The target is 2-amino-4-hydroxy-6-hydroxymethyldihydropteridine diphosphokinase from an unclassified Marinobacterium.

Target sequence: MHHILLGVGSNHHAESNIRAGLEQLTHFCSNIEHSPCYRSSAIDPTQPDYLNLVTKAETELDQESLISALKSIEIQQGRMSGRYCALDIDLLCFDQEIVESEQFNLPHKDLENYAHVLLPAADLCPNQQHPTLGYTFIELWNKKRDQLLENQSLYPHSL

Starting nanobody, numbered sequentially along its chain: QVQLVEYGGGSVQAGGYLRLSCVASGSTSRIKITGWYRQAPGKERELVASIINAGIALYADSVKGRFTISRDNAKNTVYLQMNSLKPEDTAVYYCAAYTFGPDPKDYWGQGTQVTVSS

All structures and binding effects described here come from computational prediction, and none has been measured.

Is predicted binding worse or better with p.Ile56Val, which shortens a binder residue in CDR2 that rests against the target's Phe28 and Leu61?

Better, by a wide margin. Valine touches the same two residues, so the contacts alone do not explain the gain. It keeps isoleucine's branched, nonpolar character with one carbon fewer, and may simply fit this hydrophobic patch more easily. The variant becomes the parent sequence, the best design so far, on which the next step builds.

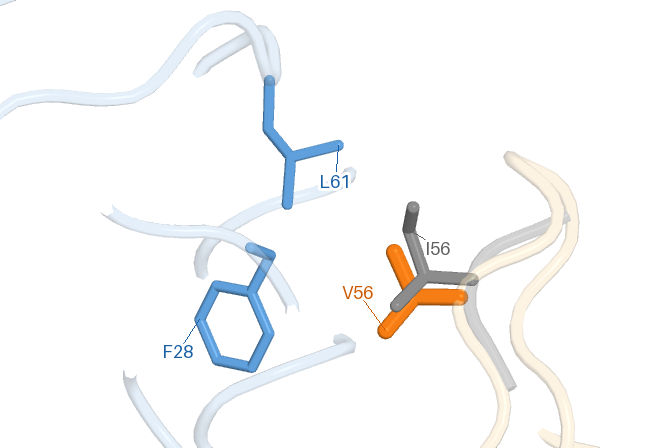
The p.Ile56Val substitution beside target Phe28 and Leu61, with the old side chain in gray, the new one in orange and target residues in blue. The close-ups each come from a single predicted structure, whose polar contacts are dashed; some don't hold up in repeat predictions, and the text doesn't count them.

Were the binder to carry p.Ser50Asp, at a CDR2 position that only grazes the target's Ser72, how would it fare relative to the parent sequence?

Likely worse. Aspartate forms a hydrogen bond with Ser72, but a carboxylate is costly to pull out of water, and one bond probably does not repay that cost. Ser50 stays.

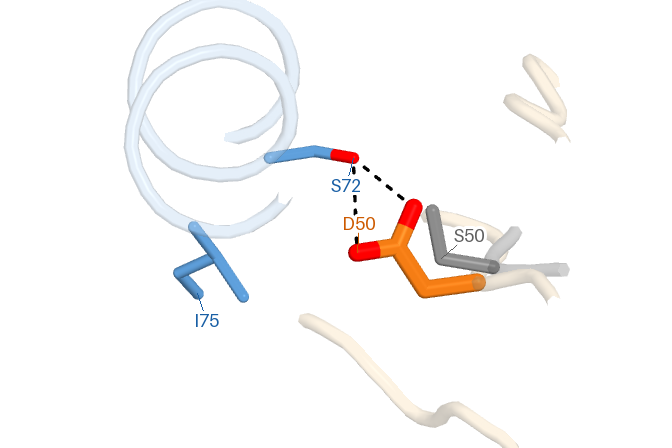
The p.Ser50Asp substitution with target Ser72 and Ile75.

Can p.Tyr59Ile, at a CDR2 residue joined to the target's Gln76 by a backbone hydrogen bond, be regarded as beneficial for engagement of the target?

No, it is predicted to be detrimental. The hydrogen bond disappears, and isoleucine makes only faint contact with Gln76. Although the bond involves backbone, the tyrosine side chain may help hold the strand where it can form, so the parent sequence keeps it.

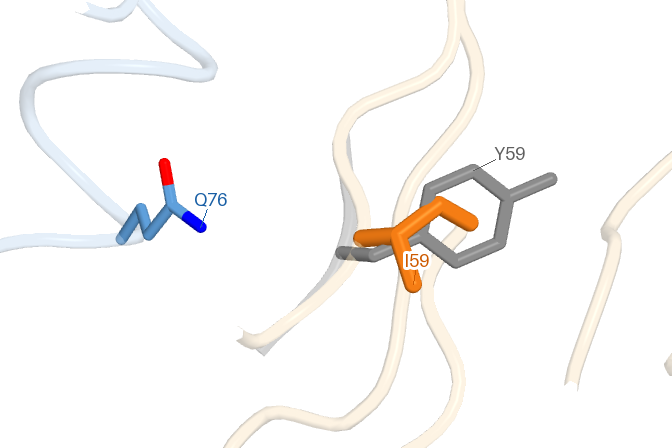
The p.Tyr59Ile substitution with target Gln76.

The binder's Leu58, in CDR2, lies against the target's His27, Ser72, Ile73 and Gln76. Is modelled binding worse or better with p.Leu58Met?

Much worse. Methionine keeps Ser72 and Ile73 and reaches Phe28 and Ala69, but lets go of His27 and Gln76. Both side chains are hydrophobic, which suggests that this site also needs leucine's compact, forked shape. The substitution is dropped.

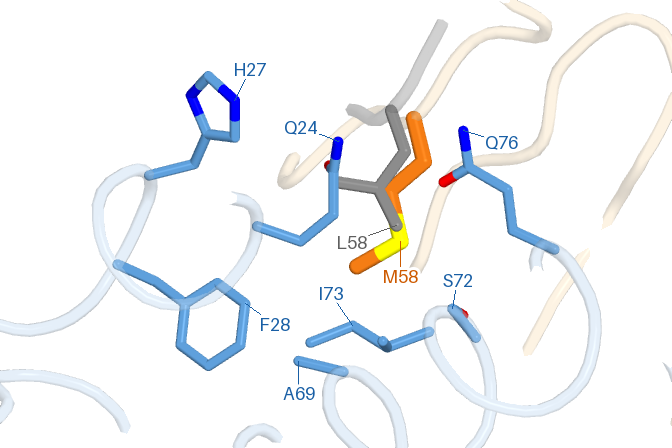
The p.Leu58Met substitution among target Gln24, His27, Phe28, Ala69, Ser72, Ile73 and Gln76.

How would the binder fare with p.Ile52Asn, which replaces a CDR2 side chain nestled against Ser65, Ser68 and Ala69 on a target helix?

Likely far worse than the parent sequence. No reliable bound arrangement emerges, so there are no new contacts to describe. These small helix residues plausibly form a shallow seat that isoleucine fills better than a polar amide does, and Ile52 is retained.

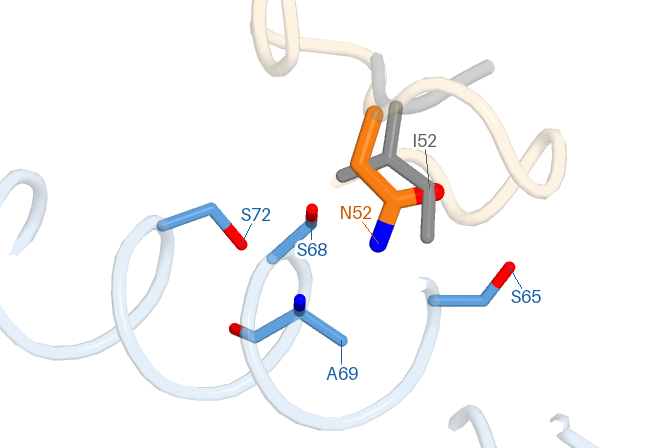
The p.Ile52Asn variant laid onto the parent's pose, with target Ser65, Ser68, Ala69 and Ser72.

In CDR3, the binder's Phe100 leans on the target's Ile67, Ser68 and Lys71. Can p.Phe100Leu be regarded as beneficial?

Yes, it is predicted to be beneficial. Leucine keeps all three partners, so the contacts give no direct explanation. A smaller aliphatic group may settle against Ile67 and the hydrocarbon stem of Lys71 more comfortably than a rigid ring. The parent sequence now carries p.Ile56Val/p.Phe100Leu.

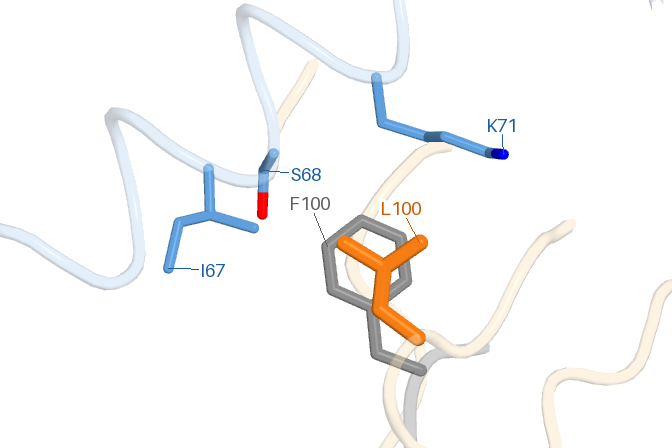
The p.Phe100Leu substitution with target Ile67, Ser68 and Lys71.

Is binding expected to be worse or better with p.Ile52His, which puts a ring where the binder's isoleucine meets the target's Ser65, Ser68 and Ala69?

Far worse. As with asparagine, the prediction cannot place the binder with confidence. Histidine is flat, polar and bulkier, and probably matches the helix surface poorly. The parent sequence is unchanged.

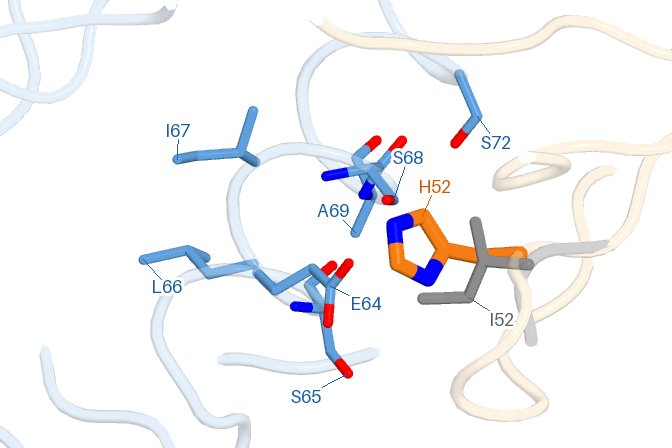
The p.Ile52His variant laid onto the parent's pose, with target Glu64 through Ala69 and Ser72.

The binder's Leu58 now touches the target's Gln24 as well as His27, Ser72, Ile73 and Gln76. Were it to give way to asparagine in p.Leu58Asn, how would the design fare?

Likely much worse. The broad packing is replaced by a hydrogen bond to Ser72, and the binder's Leu100 also loses touch with target Ile67. Asparagine resembles leucine in outline but is polar, so this step and the methionine result together suggest that both shape and hydrophobicity matter. Leu58 remains.

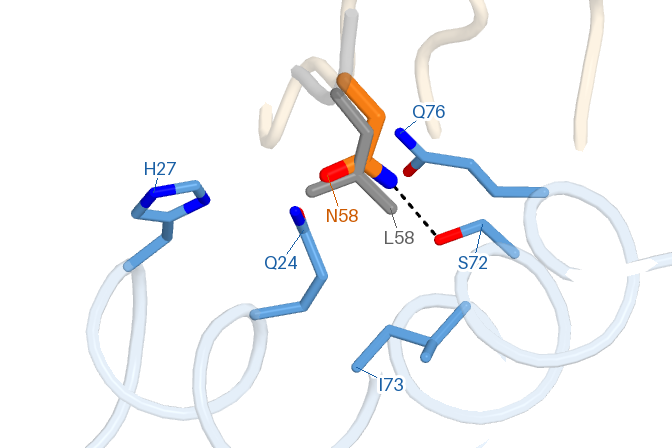
The p.Leu58Asn substitution among target Gln24, His27, Ser72, Ile73 and Gln76.

Can p.Leu100Tyr, which returns an aromatic ring to the CDR3 position facing the target's Ile67, Ser68 and Lys71, be regarded as beneficial?

No, it is predicted to be strongly detrimental. Tyrosine still touches Ile67 and Ser68 and hydrogen-bonds to both the backbone and side chain of Ser68, but it no longer packs against Lys71. Elsewhere, the binder's Asp106 gains a salt bridge with target Arg79. The added polar contacts apparently cannot make up for a poorer fit, in keeping with leucine's earlier advantage over phenylalanine. Leu100 is kept.

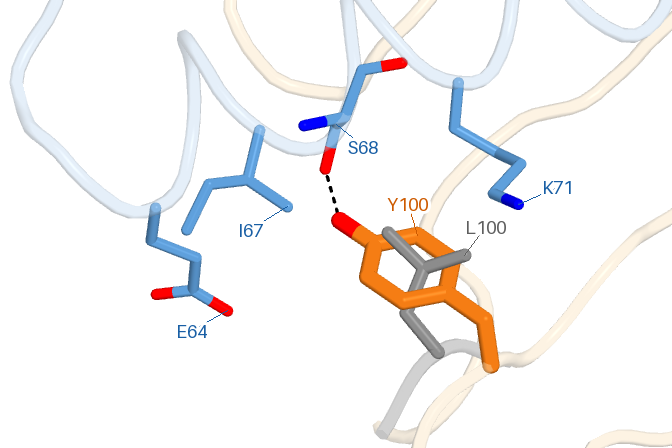
The p.Leu100Tyr substitution with target Glu64, Ile67, Ser68 and Lys71.

Is computed binding worse or better with p.Pro102Tyr, at a CDR3 residue that sits against Gln103 in a target loop?

Neither; it is about the same. Tyrosine also rests on Gln103, while the binder's Leu100 loses its contact with target Ile67. Tolerance of so different a side chain suggests a roomy position at the edge of the interface. With no clear gain, the substitution is not adopted.

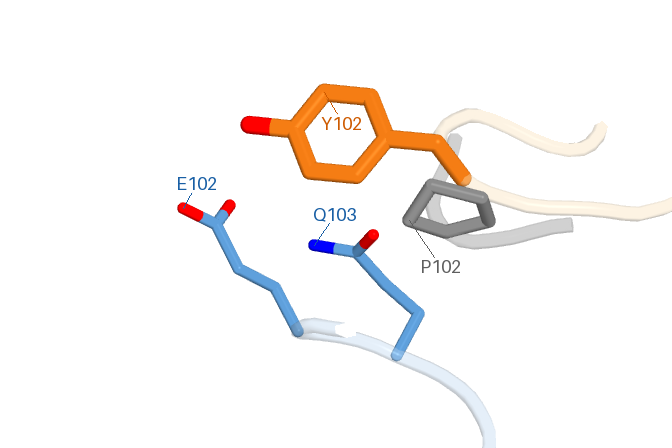
The p.Pro102Tyr substitution with target Glu102 and Gln103.

Were the binder to carry p.Ser50Glu, lengthening the CDR2 side chain that just brushes the target's Ser72, how would it fare?

Likely far worse than the parent sequence. Glutamate both hydrogen-bonds to Ser72 and presses against it. The binder's Leu58 picks up target Phe28, but its framework Leu47 loses target Ile75 and its Val56 loses target Leu61. As with aspartate, burying a charge is probably costly, and the extra length seems to disturb the surrounding packing too. Serine stays in place.

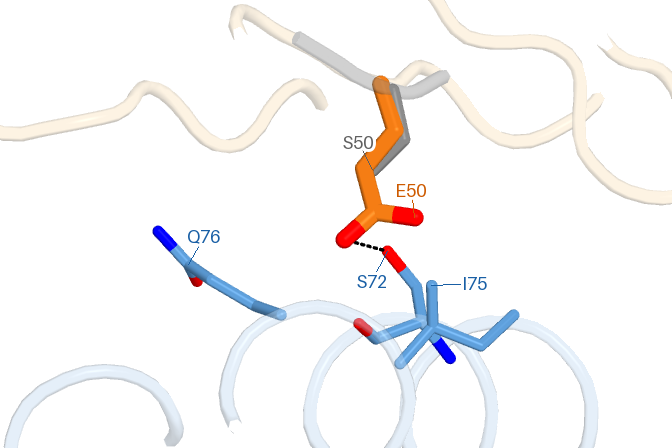
The p.Ser50Glu substitution with target Ser72, Ile75 and Gln76.

Can p.Ile52Gly, which removes the binder side chain lying on the target's Ser65, Ser68 and Ala69, be regarded as beneficial?

No, its predicted effect is inconsequential, though with a caveat. The binder adopts a different pose, in which Gly52 only skims target Asp123. The tie therefore compares two ways of binding and does not show that the original interface can spare isoleucine. The substitution is not carried forward.

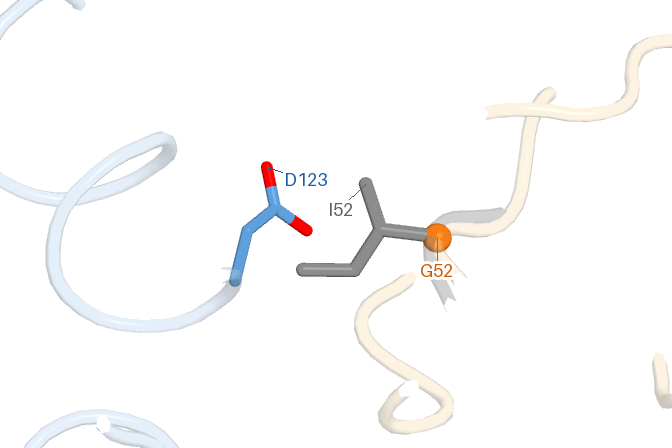
The p.Ile52Gly substitution with target Asp123, the old binder laid onto the new pose.

The binder's Lys32, in CDR1, forms a salt bridge with the target's Glu64. Is predicted binding worse or better with p.Lys32Thr?

Worse. The salt bridge is gone, and threonine makes only a glancing contact with target Ser68. Short and uncharged, it can supply neither lysine's reach nor its positive charge, which probably accounts for the loss. The parent sequence keeps Lys32.

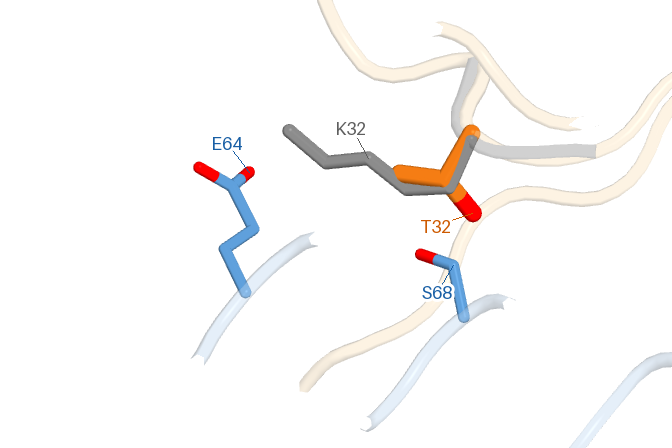
The p.Lys32Thr substitution with target Glu64 and Ser68.

How would the binder fare with p.Gly101Gln, which adds a side chain at a CDR3 position that has no consistent contact with the target?

Likely on par with the parent sequence. The new glutamine lightly touches target Gln103, while the binder's neighboring Pro102 stops packing against it. One peripheral contact seems to have been traded for another, and Gly101 is left as it is.

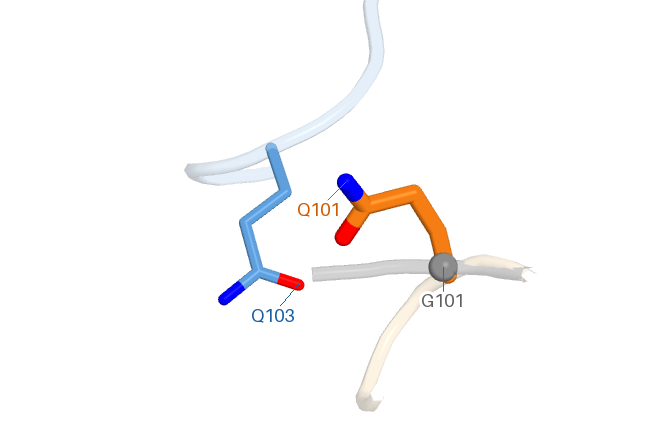
The p.Gly101Gln substitution with target Gln103.

Can p.Pro102Lys, which brings a positive charge to the CDR3 residue resting on the target's Gln103, be regarded as beneficial?

No, it is expected to make little difference. Lysine has only slight contact with Gln103, and no salt bridge appears with the adjacent target Glu102. Proline, tyrosine and lysine fare alike here, which suggests that this position contributes little. Pro102 is retained.

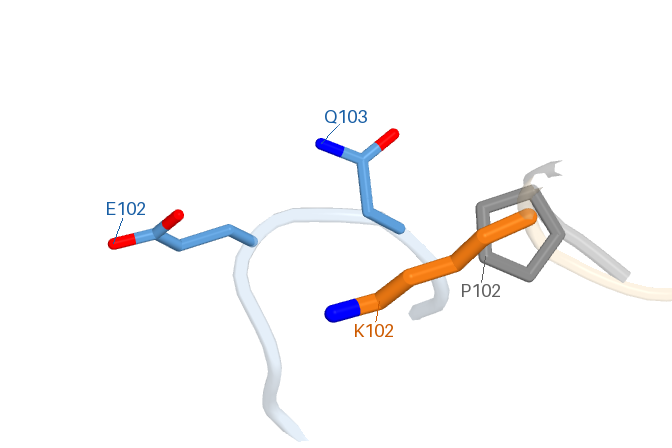
The p.Pro102Lys substitution with target Glu102 and Gln103.

Is modelled binding worse or better with p.Ile52Leu, which puts an isomer in place of the binder's isoleucine against the target's Ser65, Ser68 and Ala69?

Far worse. No dependable pose is found, even though size and hydrophobicity are preserved. Polarity alone therefore cannot explain the results at this position. The original pose seems to rely on isoleucine's branching close to the backbone, since asparagine, histidine and leucine all unsettle it and glycine leads to another pose. Ile52 stays.

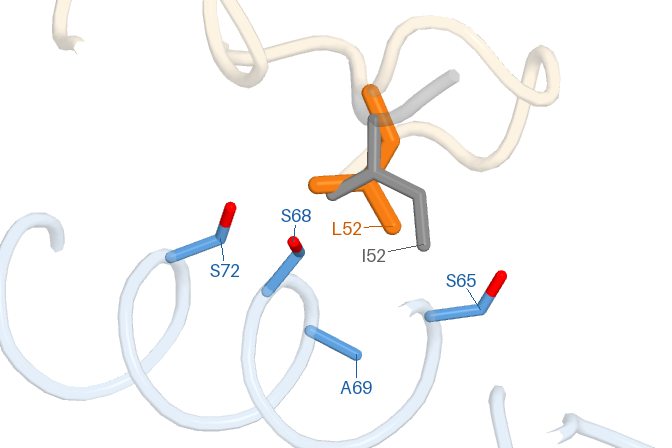
The p.Ile52Leu substitution with target Ser65, Ser68, Ala69 and Ser72.

Were the binder to carry p.Ile33Asn, at a CDR1 residue that packs against the target's Ser68, Lys71 and Ser72, how would it fare?

Likely much worse than the parent sequence. The prediction no longer settles on a convincing complex. Although its target partners are polar, isoleucine probably covers their carbon atoms in a way that a water-seeking amide cannot. The substitution is discarded.

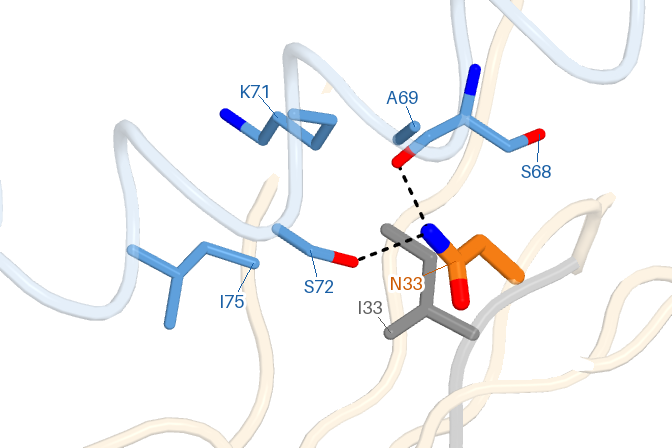
The p.Ile33Asn substitution with target Ser68, Ala69, Lys71, Ser72 and Ile75.

The best design overall carries p.Ile56Val/p.Phe100Leu. It has a confidently modelled interface and is predicted to bind far better than the starting nanobody.

Final sequence: QVQLVEYGGGSVQAGGYLRLSCVASGSTSRIKITGWYRQAPGKERELVASIINAGVALYADSVKGRFTISRDNAKNTVYLQMNSLKPEDTAVYYCAAYTLGPDPKDYWGQGTQVTVSS

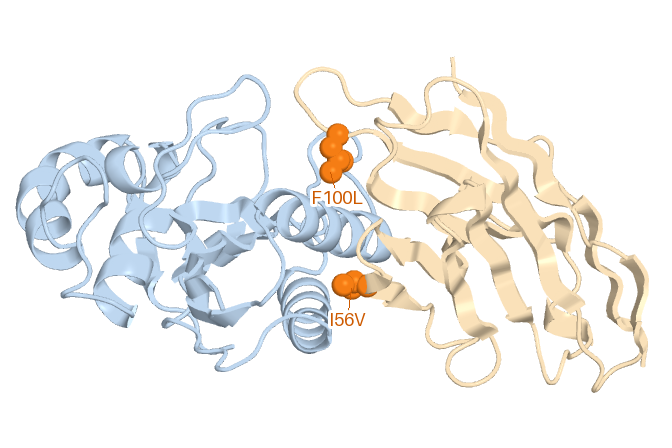
The whole final complex, with the target in pale blue, the binder in pale orange and the side chains that differ from the start as orange spheres.

What, then, does this target want from a binder?

The predictions favor closely fitted aliphatic side chains along the target helix from Glu64 to Gln76 and on the patch beside it. The binder's Ile33, Ile52 and Leu58 appear to carry this interface, with even conservative substitutions at 52 and 58 predicted to be very costly. Slightly smaller nonpolar residues are preferred at two binder positions: valine at 56, against target Phe28 and Leu61, and leucine at 100, against target Ile67, Ser68 and Lys71.

Around this core, the predictions favor keeping the binder's Lys32 for its salt bridge to target Glu64, Tyr59 for the backbone hydrogen bond to target Gln76, and a small, neutral serine at 50. The binder's Leu47 and Tyr98 both pack against target Ile75 but were not varied, while positions 101 and 102 tolerate the substitutions tried without gaining from them.

The changes to avoid, as modelled, are acidic residues at binder position 50, polar replacements at 33, 52 and 58, and aromatic rings at 100. New hydrogen bonds to the target's Ser68 or Ser72 accompany weaker predicted binding each time a substitution introduces them, so the predictions favor covering these serines with well-shaped nonpolar side chains.